The starting design is an 83-residue minibinder with three helices. It lays its first two helices, and the loop between them, against a bacterial DUF3606 domain-containing protein. Nothing here rests on binding measurements: every structure and every effect is a prediction.

Target sequence: MAKLSNAVGTMSDDPNINGPQDRKTINIHQEHEVRTWTRTLGTTPEKLREAVQAVGTSVERVREYLTSNR

Starting binder: SNELTPEERRALEEMLEELREILREDGPYFDLDTDDFIVDITLKTILDILKQQFPGISVRAVRRRLREFKREWRREKARRANQ

Computed backbone of the complex, before any changes:
Amino acid sequence: MAKLSNAVGTMSDDPNINGPQDRKTINIHQEHEVRTWTRTLGTTPEKLREAVQAVGTSVERVREYLTSNR
Amino acid sequence: SNELTPEERRALEEMLEELREILREDGPYFDLDTDDFIVDITLKTILDILKQQFPGISVRAVRRRLREFKREWRREKARRANQ
Repeated sequence: MAKLSNAVGTMSDDPNINGPQDRKTINIHQEHEVRTWTRTLGTTPEKLREAVQAVGTSVERVREYLTSNR
Repeated sequence: SNELTPEERRALEEMLEELREILREDGPYFDLDTDDFIVDITLKTILDILKQQFPGISVRAVRRRLREFKREWRREKARRANQ
């Protein structure tokens, strides 16, 4: 709970920050994952890659982006 | 109505079958926790899509069917955990 709190504005993408990793992420360089998440999220490979570029690899953030931009 | 039309039911069942295919084809590449996440996110997506395609659709009827699917998935997940 506290990790979502007022840590607003944390912009670090440091790969060594090992916060909670219970969220799922998309590896767009694995064609299998592109296929899975495209089907799961009801989108296209092109829109999936666009979303990842816009909001990063978090499946939940990508889903939110795609819902808002349908 | 609290019932789905034939067209609405066909659309829902087709998407649930696609989810079964995802789990069958891709499930071996993920752990069971990730497969469970895939189910949850896909069911949310299905509801969102159906509401857009069929503005008059009964959300209660859709959710009832999704809960049935989730129960089926729990049994399948338990079966896979014993392999």

From binder helix 1, E18, E25 and D26 form salt bridges with target R39, while Y29 and the loop residue F30 rest against target H32. From helix 2, D33 and T34 meet target K24, F37 and I38 cover target W37, and I41, K44 and D48 gather around target R63. Each trial makes one or two replacements in the best binder so far, called the incumbent, and is judged against it.

## Trial 1: F30→H

The predicted effect of F30→H on binding is a reduction. In the binder's loop, phenylalanine lies against target H32 and T36, whereas histidine finds no lasting contact. Binder D26 also loses its bonds to target T36 and R39. The smaller, more polar ring probably covers this patch less well, and F30 stays.

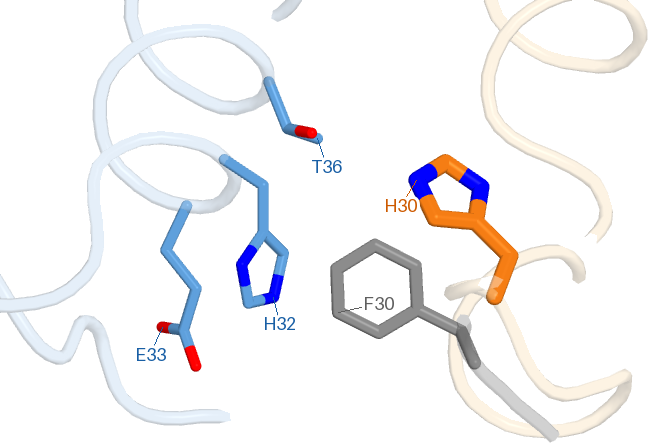
F30→H beside target H32, E33 and T36, with the old side chain in gray, the new one in orange and target residues in blue. In every panel, a dashed line is a polar contact in that particular model; the text goes by what most predictions agree on, which may be fewer bonds.

## Trial 2: F30→Y

For F30→Y, predicted affinity for the target improves. Tyrosine keeps the ring contacts with target H32 and T36 and adds a hydrogen bond to T36. The binder shifts, gaining packing through I22 and I38 while giving up salt bridges to target R39 and K24. A full-sized ring with a polar tip appears to suit this partly polar surface. Y30 is carried forward.

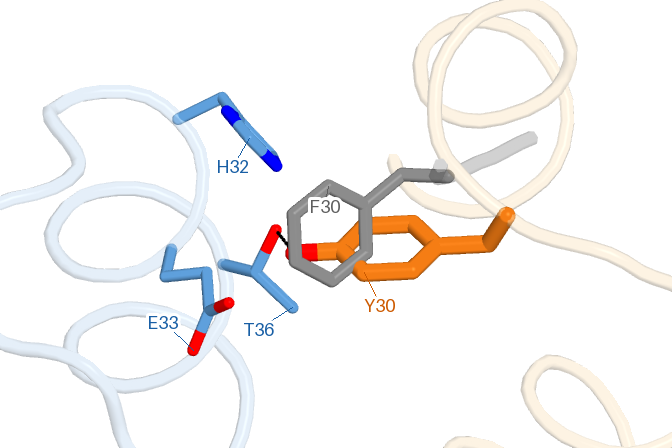
F30→Y with target H32, E33 and T36.

## Trial 3: D26→S

With D26→S, the binder's modelled hold on the target is essentially unchanged. In this incumbent, the helix 1 aspartate only grazes target T36, and serine makes no consistent contact. The pose moves and binder Y30 loses its hydrogen bond, perhaps offset by new packing of binder I41 against target T40. D26 is retained.

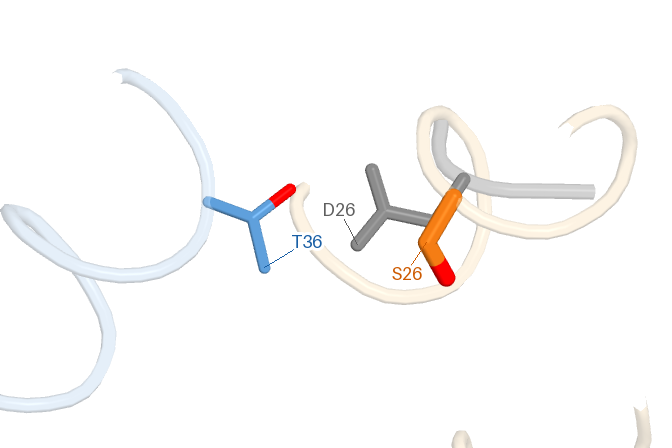
D26→S with target T36.

## Trial 4: I41→Q

Judged against the incumbent, the computed effect of I41→Q is an improvement. Isoleucine in helix 2 offers only nonpolar contact to target V59 and R63. Glutamine still touches V59 but forms hydrogen bonds with R63, including one involving the backbone. Binder T45 also gains a hydrogen bond to R63, and binder K44 no longer holds its positive charge close to that arginine. This better polar match plausibly outweighs the loss of the salt bridge from binder E18 to target R39. Q41 joins the incumbent.

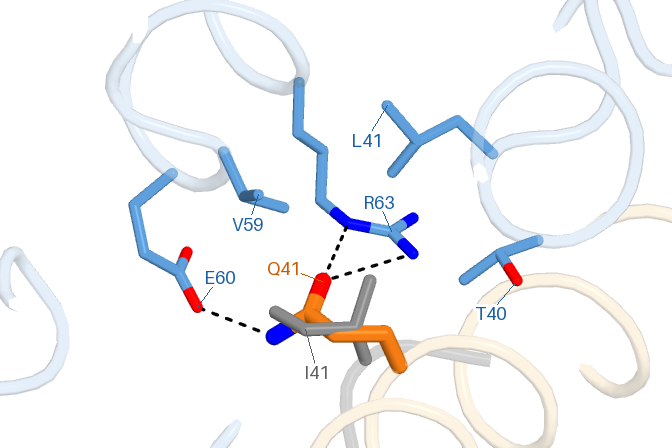
I41→Q among target T40, L41, V59, E60 and R63.

## Trial 5: R65→A

After R65→A, predicted affinity worsens sharply. Binder R65 lies in helix 3 and has no regular partner on the target, yet the alanine variant cannot be placed with confidence. The contacts do not explain this, although the arginine may support the binder's own fold. R65 stays.

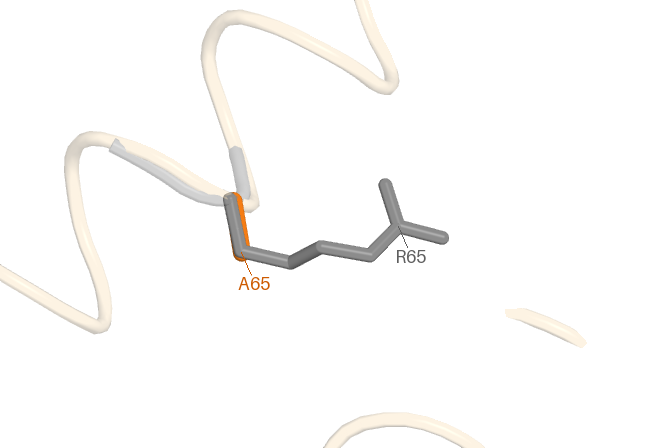
R65→A, with the variant laid onto the earlier pose and no target residue near enough to draw.

## Trial 6: R74→E and A78→K

With R74→E and A78→K together, the modelled hold loosens greatly. Neither helix 3 position engages the target before or after. Nevertheless the binder shifts: its Y30 leaves target H32, and its Q41 and T45 each lose a hydrogen bond to target R63. The altered charges seem to act indirectly, and their separate roles are unknown. Neither replacement is kept.

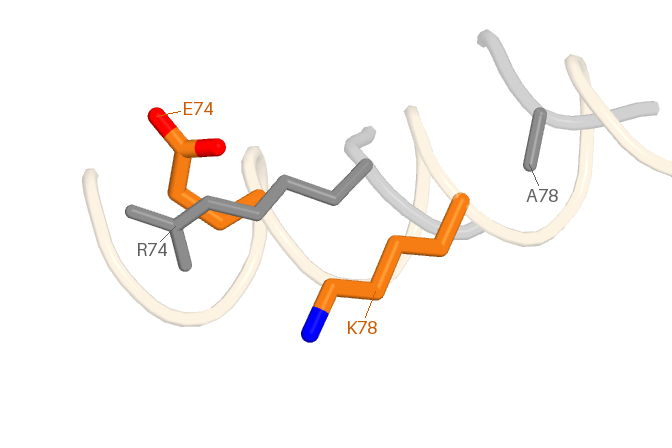
R74→E and A78→K, with no target residue close enough to show.

## Trial 7: Q41→H

The predicted effect of Q41→H on binding is a large reduction. Glutamine touches target V59 and hydrogen-bonds to R63, but with histidine no reliable pose emerges. A rigid ring may be unable to put its polar atoms where the flexible amide does. Q41 remains.

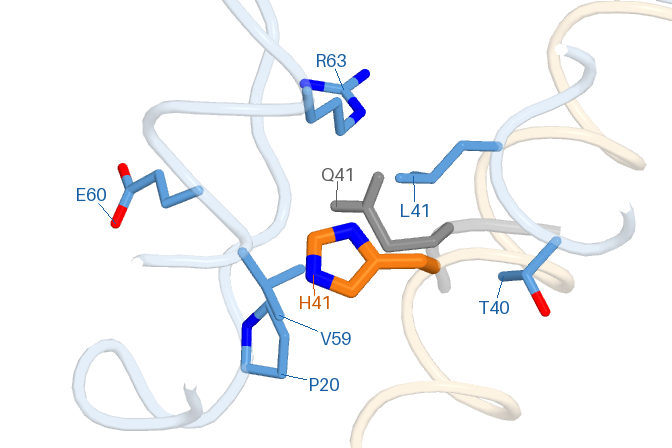
Q41→H with nearby target residues, including V59, E60 and R63.

## Trial 8: D26→P

For D26→P, computed affinity falls steeply. In the present incumbent, D26 hydrogen-bonds to target T36. Proline loses that contact, the pose changes, and hydrogen bonds from binder Q41 and T45 to target R63 are lost. Proline has no backbone NH and restricts the chain, so it may distort the end of helix 1. The replacement is dropped.

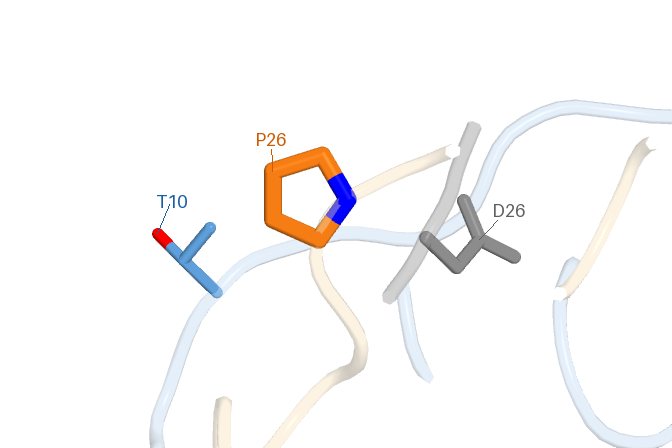
D26→P with target T10, the old binder laid onto the new pose.

## Trial 9: L43→F and Q52→E

With L43→F and Q52→E, the predicted hold tightens. Both positions are in helix 2, and neither makes steady contact with the target in either form. The only new contact is between binder Q41 and target W37. Phenylalanine might adjust packing within the binder, and glutamate might complement the target's basic residues, but neither can be credited alone. Both are carried forward.

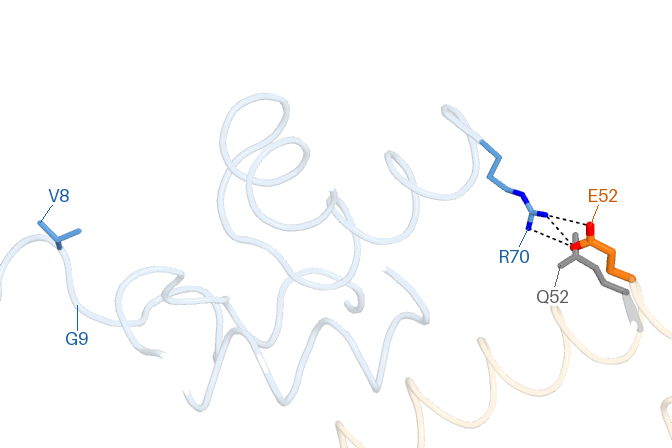
Q52→E with target V8, G9 and R70.

## Trial 10: D35→L

The computed effect of D35→L on binding is an improvement. Neither side chain at this helix 2 position engages the target. Nearby, binder D33 regains its salt bridge with target K24, while binder Q41 loses contact with target W37. Leucine favors a helix more than aspartate does and removes a charge from an acidic stretch, so it may steady this segment. L35 enters the incumbent.

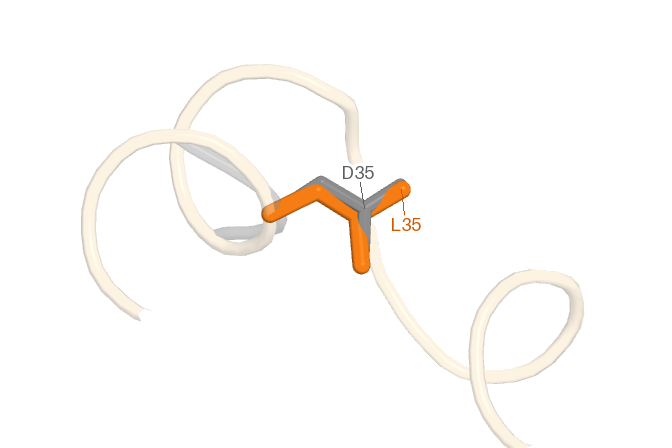
D35→L, with no target residue within drawing distance.

## Trial 11: D26→N and K44→H

Following D26→N and K44→H, predicted affinity is far worse. By now binder D26 forms salt bridges with target R35 and R39 and both touches and hydrogen-bonds to T36, while binder K44 lies against target R63. The variant has no dependable pose. Removing the charge that pairs with two arginines is a plausible cause, but the histidine may contribute as well. The incumbent stands.

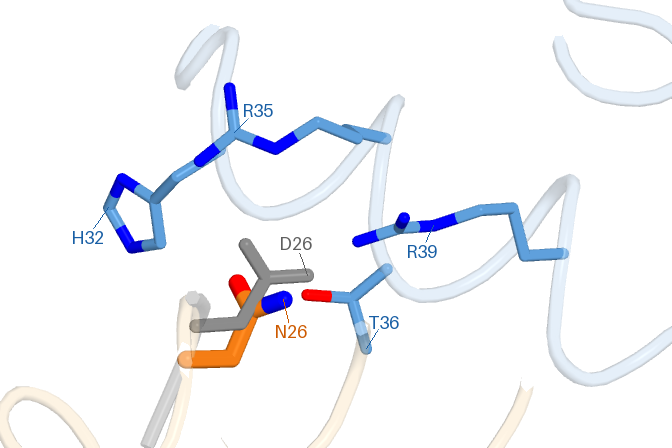
D26→N with target H32, R35, T36 and R39, the variant laid onto the earlier pose.

## Trial 12: K44→Y and T45→L

With K44→Y and T45→L in helix 2, the modelled hold loosens markedly. Tyrosine rests on target R63 as lysine does. Leucine touches target L41 and G42 but lacks the hydroxyl of threonine, which hydrogen-bonds to target R63 and the backbone of T40. Binder Q41 also loses its backbone hydrogen bond with R63. Added bulk seems a poor exchange for these polar links, though the two effects cannot be separated. K44 and T45 stay.

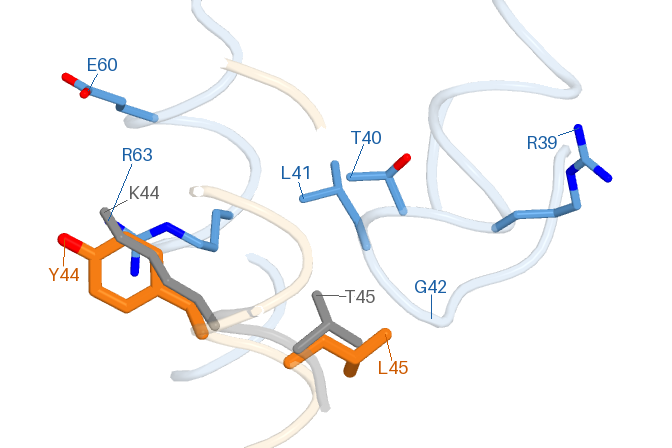
K44→Y and T45→L with target residues including T40, L41, G42 and R63.

## Trial 13: Y30→P

The expected effect of Y30→P on binding is a reduction. The loop tyrosine covers target H32, E33 and T36 and hydrogen-bonds to T36, and proline keeps none of these contacts. Binder D26 loses its bonds to target T36 and R39, as it does with histidine at position 30. This suggests that a large ring also helps seat its neighbors. Y30 is retained.

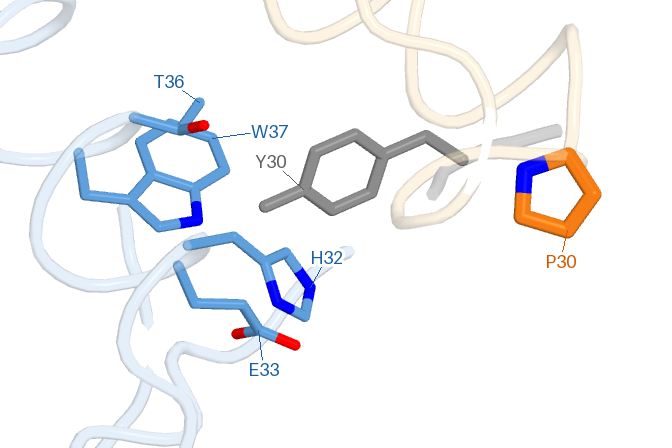
Y30→P with target H32, E33, T36 and W37.

## Trial 14: Y29→F

For Y29→F, predicted affinity is about maintained. Either ring at the end of helix 1 lies against target H32, so the hydroxyl appears dispensable here. Binder Q41 picks up a contact with target W37 without clear benefit, and the incumbent keeps Y29.

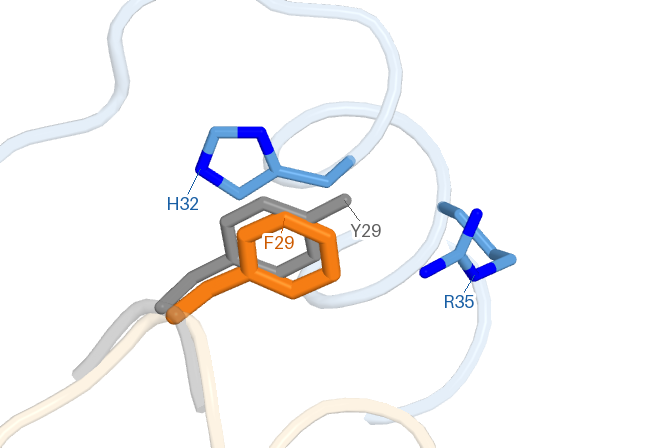
Y29→F with target H32 and R35.

## Trial 15: D31→N

With D31→N, the computed hold stays much the same. The loop aspartate only brushes target K24, and asparagine has no persistent contact. A charge so loosely engaged probably contributes little. D31 remains.

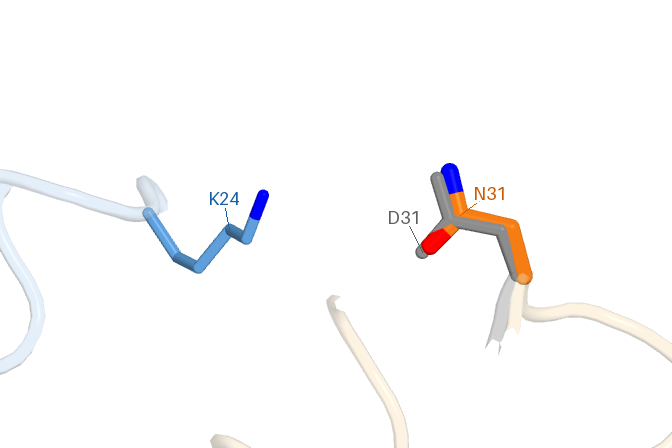
D31→N with target K24.

## Trial 16: D26→W

The predicted effect of D26→W on binding is a severe reduction. Aspartate engages target R35, T36 and R39, whereas the tryptophan variant yields no trustworthy pose. Since serine is tolerated in an earlier incumbent, lost charge may be only part of the reason: the bulky ring probably also crowds the site. D26 stays.

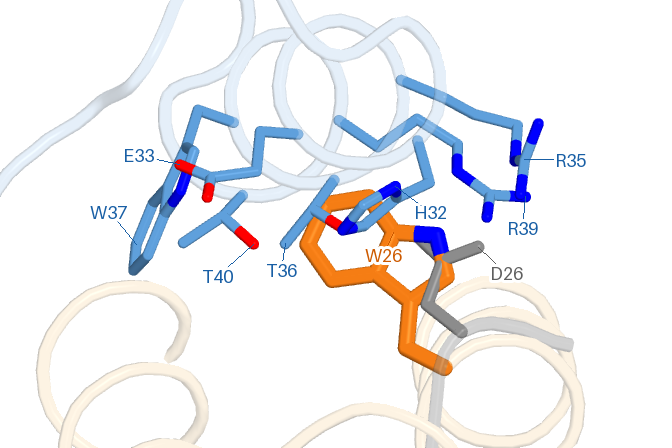
D26→W with target residues including R35, T36 and R39, the variant laid onto the earlier pose.

## Trial 17: Q41→Y

After Q41→Y, modelled affinity worsens greatly. Tyrosine touches target L41, V59 and R63 and hydrogen-bonds to E60, but glutamine's hydrogen bonds to R63 are gone. The binder shifts, and its D33 parts from target K24. Together with the histidine result, this suggests that a ring fits poorly here even when it finds new contacts. Q41 is kept.

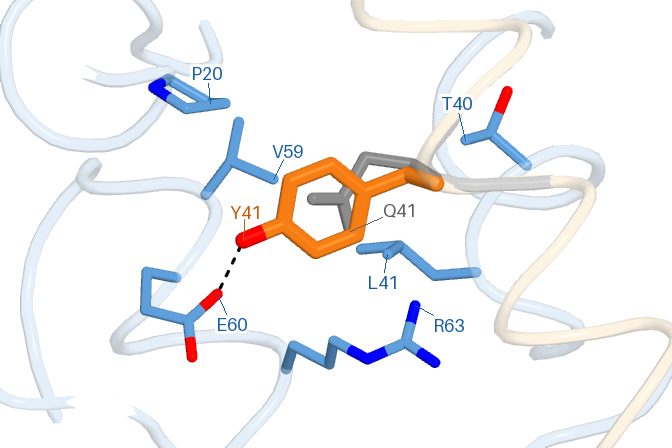
Q41→Y with target residues including L41, V59, E60 and R63, the old binder laid onto the new pose.

## The resulting design

The best design carries F30→Y, D35→L, I41→Q, L43→F and Q52→E. It is predicted to bind far better than the starting design, and its interface is modelled with confidence.

Final binder: SNELTPEERRALEEMLEELREILREDGPYYDLDTLDFIVDQTFKTILDILKEQFPGISVRAVRRRLREFKREWRREKARRANQ

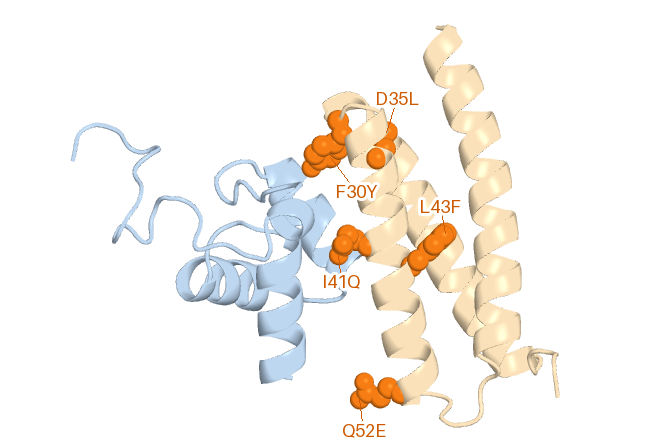
The final complex, with the target in pale blue, the binder in pale orange and side chains that differ from the start as orange spheres.

The predictions favor a nonpolar center flanked by well-placed polar groups. Binder F37 and I38 supply that center over target W37, and binder D33 and T34 hold target K24, although no trial tests these four directly. On one flank, binder position 30 does best with tyrosine, which covers target H32 and hydrogen-bonds to T36, while position 29 accepts tyrosine or phenylalanine. Binder position 26 suits a small polar residue, with aspartate pairing with target R35 and R39 in the final design. On the other flank, target R63 favors hydrogen-bonding partners, namely glutamine at binder position 41 and probably threonine at 45.

Away from the contacts, the predictions favor binder L35 and the pair F43 and E52. They disfavor proline at binder positions 26 and 30, tryptophan at 26, histidine at 30, histidine or tyrosine at 41, and the pairings of N26 with H44 and Y44 with L45. They also favor keeping binder R65, and R74 together with A78, even though none of these helix 3 residues makes steady contact with the target.